# Shaping a minibinder against a Hymenobacter DUF1877 protein

This site on a DUF1877 family protein from Hymenobacter poses a problem of mixed chemistry. Tryptophans and aliphatic side chains lie among glutamates, histidines and accessible backbone, so a binder must cover nonpolar surface without leaving polar groups short of partners.

Target sequence: MSITCSLQQIAWPAAEMYVRQPAMLVEVLRAEQEEFIKQWHPRFDSTSWYEAKKARSYDWVVLVKGMLSFSSIAHHLIVHGGQPVGGLEESWQLEGEAQVFHPDEVATLYRALASISLSQADEQFDGDALMVEMFQDFQRFLQEATEVNNALLLFVGP

Starting design, a 69-residue minibinder: PLTERERRALERAREQARDRIDASDPDDDLDDYDPQIRLRREPDGDVLDMRLERRRGGPRPIFIRVYFR

Computed backbone of the complex, before any changes:
């Protein structure tokens, strides 16, 4: 089962605002989802689309299982950490779950994963080049977020 | 009461939920979560949405969708 998540770098004050006013995030995310659908076609460059928003789209199950194998700290943080944005009503409207991670949590996550080598990732993912590349991109994404002290907005779809 | 189609969709949702819970916390099971369920009609077919919230802390809620005919 493949489940897509998105991660977006945002400033902490914006993340804090979404926690206090979830309806604002619902409006933003629904608008972005509608925009993505309108632009989609078989040769759509989704990588550039996400990159323009300082965001990434990843396979959620692959990431979580990788973190479970690589670092109990990283796994615990991505599963239990951060702050949820909204409740049931927002989840129904978004068709998924949104949460934000404080820049300190992002930095902790990065530090927990920074030393994981190519060979460790290759072993974990049974040599699947796409999964290994995705994880290495995740490491670089976390590094960038940590260097600028950004928060992360996580959205996990169905 | 649910139709047979809806019951099958619910069972598929429960199966997906067990897989998602195992990824998040292998020691949890479905009984640790309170489900909330919504049935919808879409142009492409019927949909069952399920949101799972853990009763006593733990992983953040899980959202599951099952399409059915």

The binder meets the site with its first helix, three strands and a loop. All structures and outcomes here come from computation, not measurement. Each candidate is made from the baseline, the best design so far, and compared with it.

## 1. R20A + F63Y

Versus the baseline, the R20A + F63Y candidate is probably an equally good binder, and it is not kept. On strand 3, tyrosine preserves phenylalanine's packing against target S91, W92, E95, G96 and P158. In helix 1, alanine nearly loses touch with target I3, while binder A23 and S24 gain possibly compensating contacts with target K65 and V79.

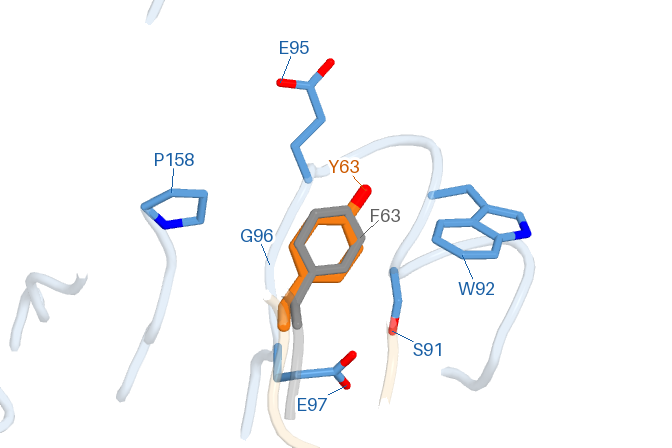
F63Y, with the old side chain gray, the new one orange, and target residues including W92, E95 and P158 blue. The close-ups each come from a single predicted structure, whose polar contacts are dashed; the text follows the consensus of the predictions, so the two can differ.

## 2. R38P + R65E

In the prediction, R38P + R65E appears to compromise binding severely. Binder R38, on strand 1, normally lies against target W92 and hydrogen-bonds to its backbone, while R65, on strand 3, forms a salt bridge with target E95. The candidate has no reliable bound structure. Proline may distort the strand and glutamate may repel E95, but their effects cannot be separated.

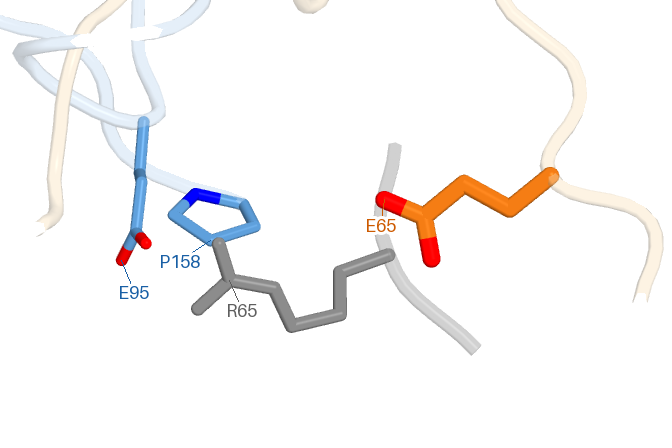
R65E, laid onto the earlier design's pose, beside target E95 and P158.

## 3. F63I

When F63I is introduced into the baseline, predicted binding declines. The phenylalanine ring spans target S91, W92, E95, G96 and P158, whereas isoleucine reaches only G96 and E97. A flat aromatic face probably covers this stretch better than a smaller, branched side chain.

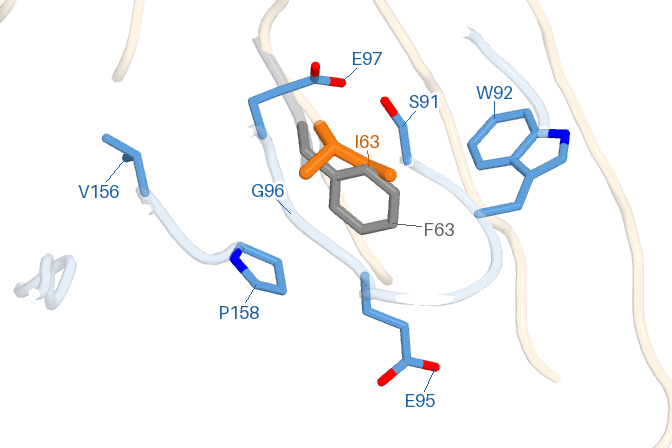
F63I among target W92, G96, E97 and P158.

## 4. R20K + F63I

With R20K + F63I, the binder is expected to hold the target far less firmly. The changes replace the arginine resting on target I3 and the ring beside target W92, and no dependable placement emerges. Since F63I alone costs less, lysine seems to add to the damage despite keeping the positive charge.

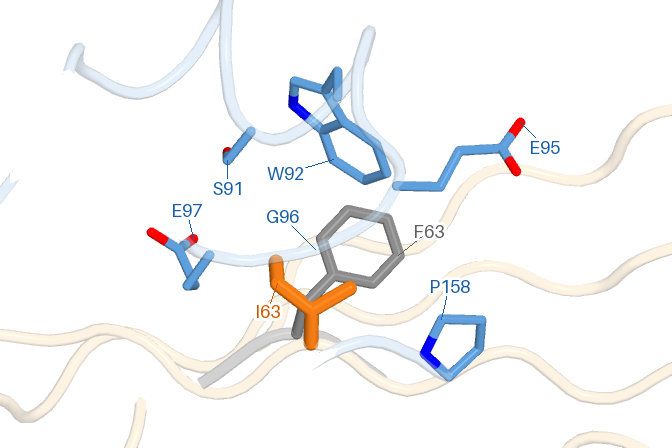
F63I with target S91, W92, E95 and P158.

## 5. I37V + P61L

The I37V + P61L candidate is probably a weaker binder than the baseline. Position 37, on strand 1, only grazes target W92 with either side chain. In the loop, P61 rests on target E97, which leucine merely brushes. Helix contacts also rearrange and binder R38 loses its backbone bond to target W92, suggesting a broader shift that either change could cause.

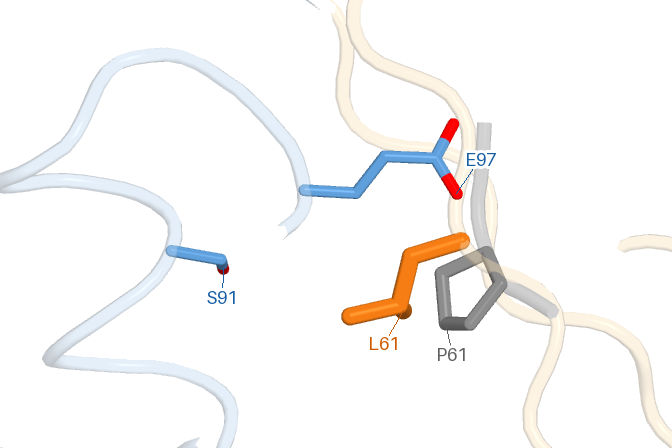
P61L beside target S91 and E97.

## 6. R60P

As modelled, R60P appears to compromise binding badly. This loop arginine hydrogen-bonds to the backbone of target I78 and to target Q99, against which it also packs. Proline cannot donate those bonds and restricts the loop's shape, either of which could explain why no trustworthy complex results.

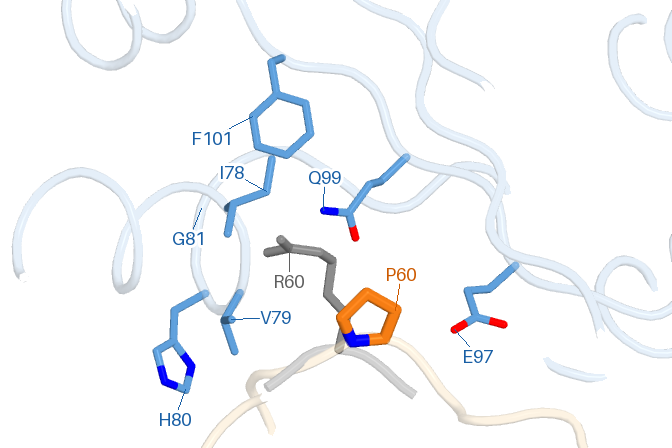
R60P near target I78, V79, H80 and Q99.

## 7. Q36E + I37L

When Q36E + I37L enters strand 1, computed binding declines. Position 36 trades packing on target L88 for a hydrogen bond to target W92, and L37 makes no lasting contact. Farther away, binder R60 loses its bond to the backbone of target I78. The new hydrogen bond apparently does not repay the losses.

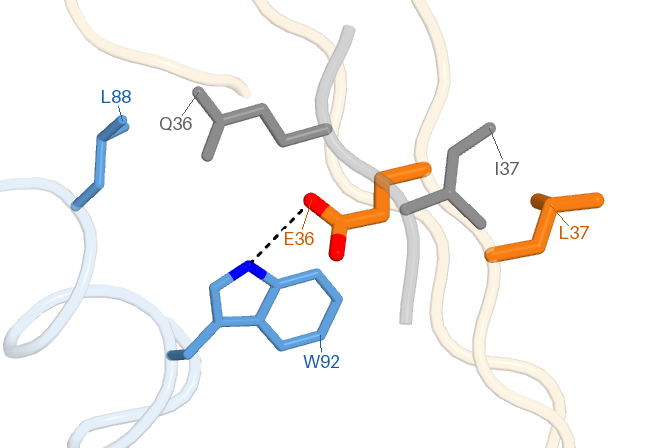
Q36E + I37L alongside target L88 and W92.

## 8. R51N

With R51N, the binder is predicted to hold the target about as firmly, so the starting design remains the baseline. On strand 2, asparagine keeps arginine's contacts with target L88 and W92 and its hydrogen bond to S91, but drops the salt bridge to E97. Binder R20 now pairs with that glutamate, which may make the charge at position 51 dispensable.

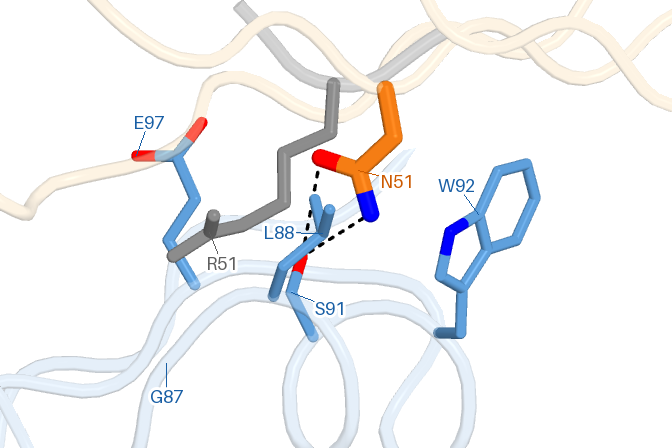
R51N facing target L88, S91, W92 and E97.

## 9. R51I

Versus the baseline, R51I is probably the stronger binder, and it becomes the new baseline. Isoleucine gives up the polar bonds to target S91 and E97 but stays against L88, S91 and W92, and binder R20 again takes over the salt bridge. A nonpolar, strand-favoring side chain plausibly suits this leucine and tryptophan surface better than arginine or asparagine does.

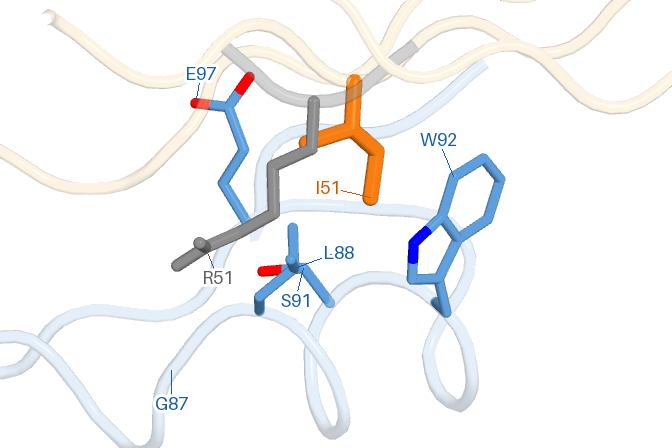
R51I facing target L88, S91, W92 and E97.

## 10. R20Q + I51V

By the calculation, R20Q + I51V appears to weaken binding greatly. Glutamine still touches target W60 but loses I3 and the salt bridge with E97. Valine, a carbon shorter than isoleucine, keeps target L88 and W92 but not S91. Binder R60 and F63 also lose polar bonds to E97, so leaving that glutamate poorly partnered may be part of the cost.

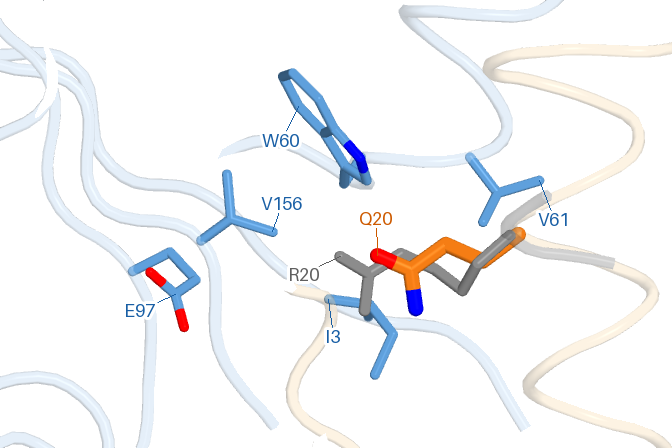
R20Q near target I3, W60 and E97.

## 11. S24V

When S24V is introduced into helix 1, modelled binding declines. Valine keeps serine's contact with target V79 and adds V64 and a backbone hydrogen bond to H75. However, binder A23 loses its own backbone bond to H75, as does F63 to target E97. The extra nonpolar contact may come at the expense of fit elsewhere in this baseline.

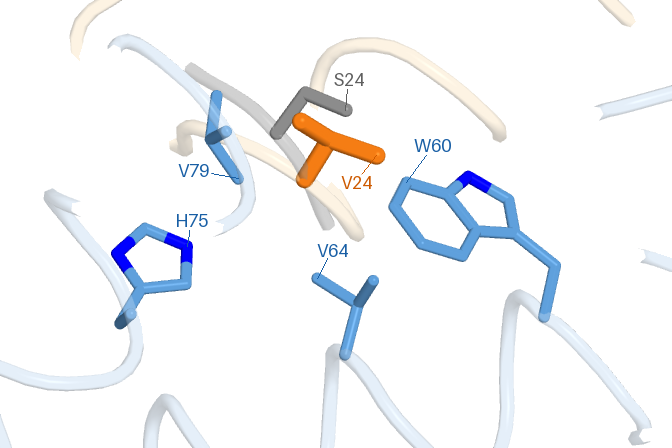
S24V among target W60, V64, H75 and V79.

## 12. I37L + E53D

With I37L + E53D, the predicted hold on the target is much looser. Position 37 still only skims target W92, and the shorter acid at position 53, on strand 2, still meets target L88. Binder I51 loses L88 and the helix contacts shuffle, but the contacts do not clearly explain so large a drop.

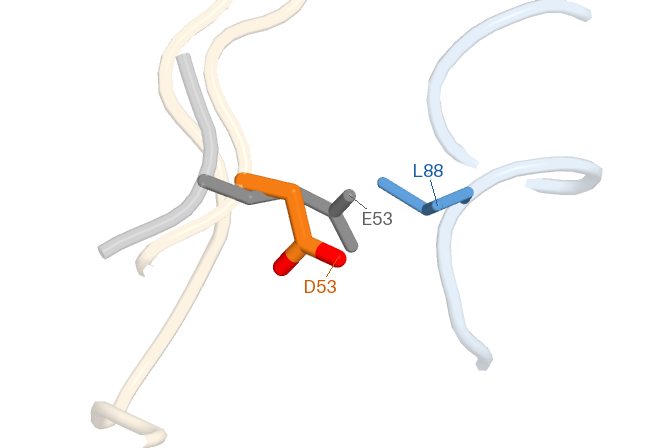
E53D next to target L88.

## 13. E53G + P59Y

Against the baseline, E53G + P59Y is probably the weaker binder. Glycine all but abandons target L88, while loop position 59 moves from target H80 onto that leucine. Binder I51 again loses L88, suggesting that the tyrosine is a poor substitute for packing from strand 2.

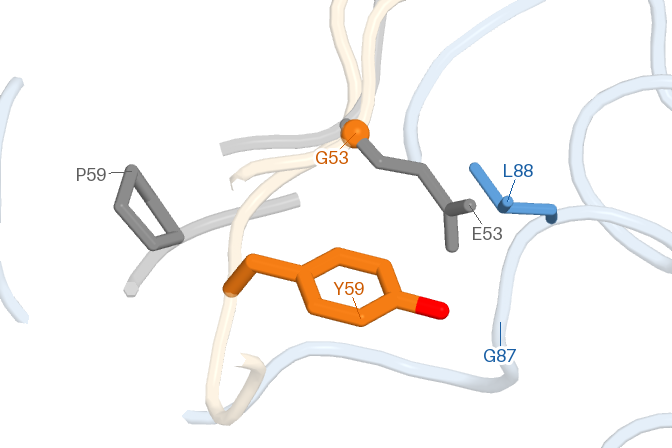
E53G + P59Y by target G87 and L88, with the old binder laid onto the new pose.

## 14. R20I + G58D

In the prediction, R20I + G58D appears to boost binding, and both changes join R51I in the baseline. Isoleucine retains target I3 but gives up W60 and the E97 salt bridge. In the loop, where glycine has no stable contact, aspartate lies against target H80 and hydrogen-bonds to it. That pairing is chemically attractive, though neither change is tested alone.

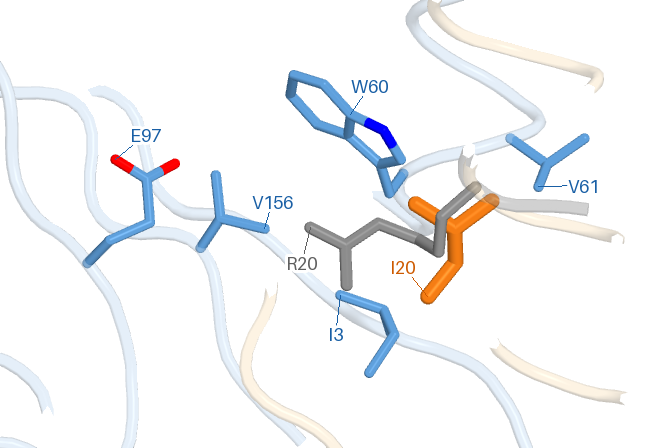
R20I near target I3, W60 and E97.

## 15. D58G + R65I

When D58G + R65I is introduced, predicted binding falls sharply, and the binder cannot be placed with confidence. Glycine removes the side chain that bonds to target H80. Isoleucine might suit target P158, which R65 also touches, but cannot replace the salt bridge to E95. Either polar loss could contribute.

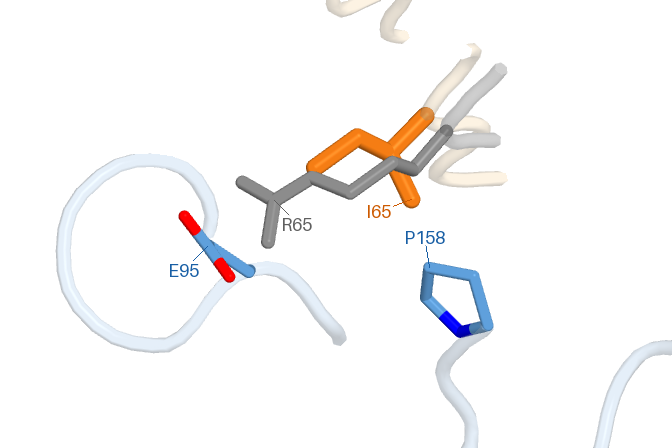
R65I beside target E95 and P158.

## 16. E53D + R65L

With E53D + R65L, the binder is expected to hold far less firmly, again without a credible bound structure. The acid against target L88 shortens, and the charge paired with target E95 disappears. This fits a need for R65, but E53D also occurs in another badly weakened candidate, so the cause remains open.

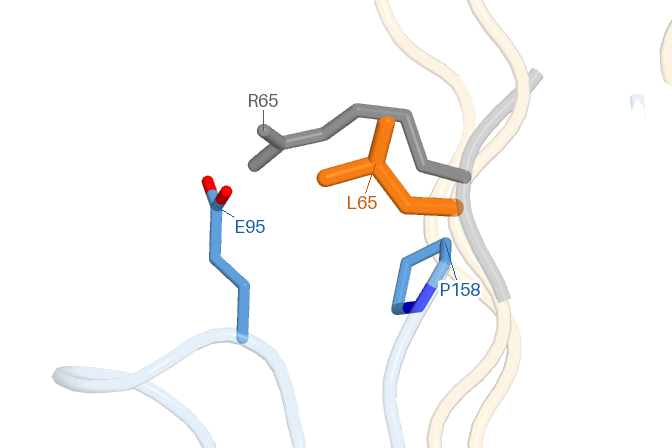
R65L beside target E95 and P158.

## 17. I20Y + P61K

Versus the baseline, I20Y + P61K is probably the stronger binder, and both changes are carried forward. Tyrosine extends the helix's contact from target I3 to W60 and V156. Where proline touches only target E97, lysine forms a salt bridge with it and lays its chain along L88 and S91. Broader aromatic packing and charge pairing may both help.

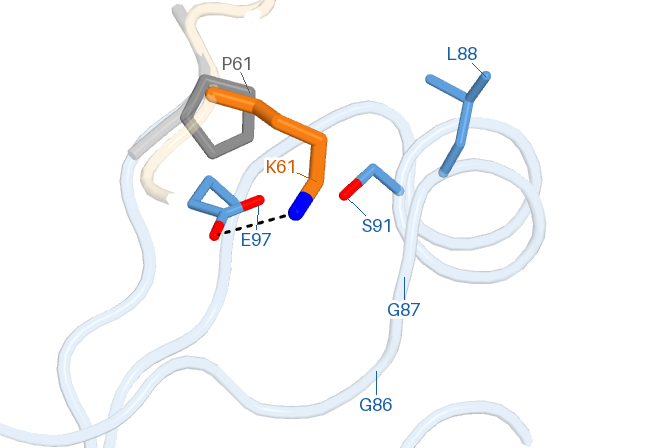
P61K with target L88, S91 and E97.

## 18. S24V

Modelled in this baseline, S24V appears to be neutral and is not kept. Valine exchanges serine's hydrogen bond to target W60 and contact with V79 for packing on V61 and V64, retaining the backbone bond to H75. Binder Y20 now hydrogen-bonds to W60, which may help explain why the change is better tolerated than in candidate 11.

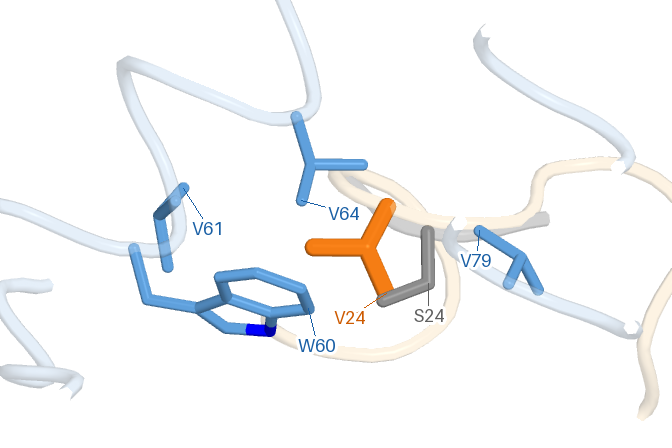
S24V among target W60, V61, V64 and V79.

## 19. S24V + P35V

When S24V + P35V is introduced, computed binding holds steady, and the baseline stands. Binder V24 again meets target V61 and V64, with Y20 supplying the bond to target W60. Position 35, on strand 1, has no persistent target contact as proline or valine, consistent with its adding little.

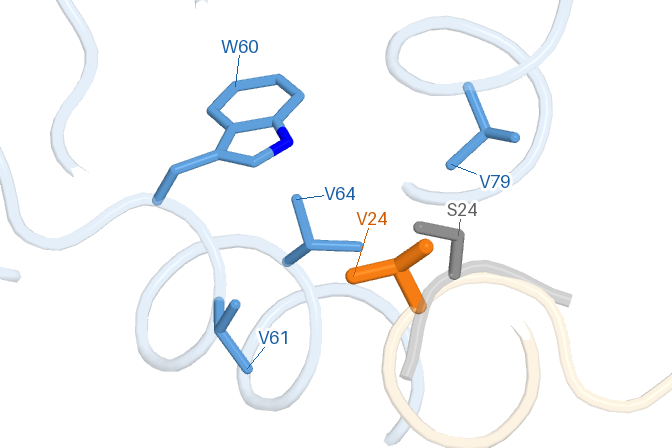
S24V with target W60, V61, V64 and V79 drawn around it.

## The resulting design

The best design is candidate 17, which differs from the start by R20Y + R51I + G58D + P61K. It is predicted to bind far better than the starting design, with a confidently modelled interface.

Final sequence: PLTERERRALERAREQARDYIDASDPDDDLDDYDPQIRLRREPDGDVLDMILERRRGDPRKIFIRVYFR

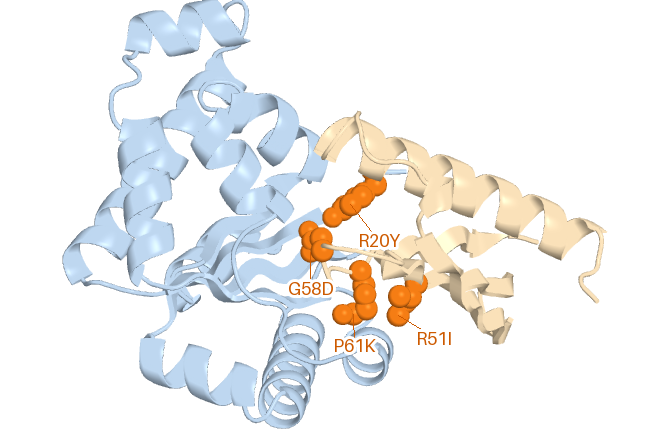
The whole final complex, with the target pale blue, the binder pale orange, and side chains that differ from the start as orange spheres.

## What this target wants

The predictions favor nonpolar packing bordered by well-matched polar groups. On the binder's strands, isoleucine at 51 suits target L88 and W92, the only improvement traced to a single change. Position 63 prefers an aromatic ring over target W92, G96 and P158. In the helix, tyrosine at 20 covers target I3, W60 and V156, although its benefit is seen only together with K61. With those in place, position 24 accepts serine or valine.

Around this packing, the predictions favor long, positive side chains: K61 for target E97, R65 for target E95, and R60 for target Q99 and the backbone of I78, V79 and G81. The case for D58 is less certain, because in the final model binder D25 supplies the hydrogen bond to target H80.

The clearest changes to avoid are proline at 60 and isoleucine at 63, each unfavorable alone. Candidates that replace R65, shorten E53, alter I37 or put proline at 38 also fare poorly, though always with a second change. Positive charge appears useful where it has a specific partner, and dispensable at 51, where a hydrophobic side chain is predicted to serve better.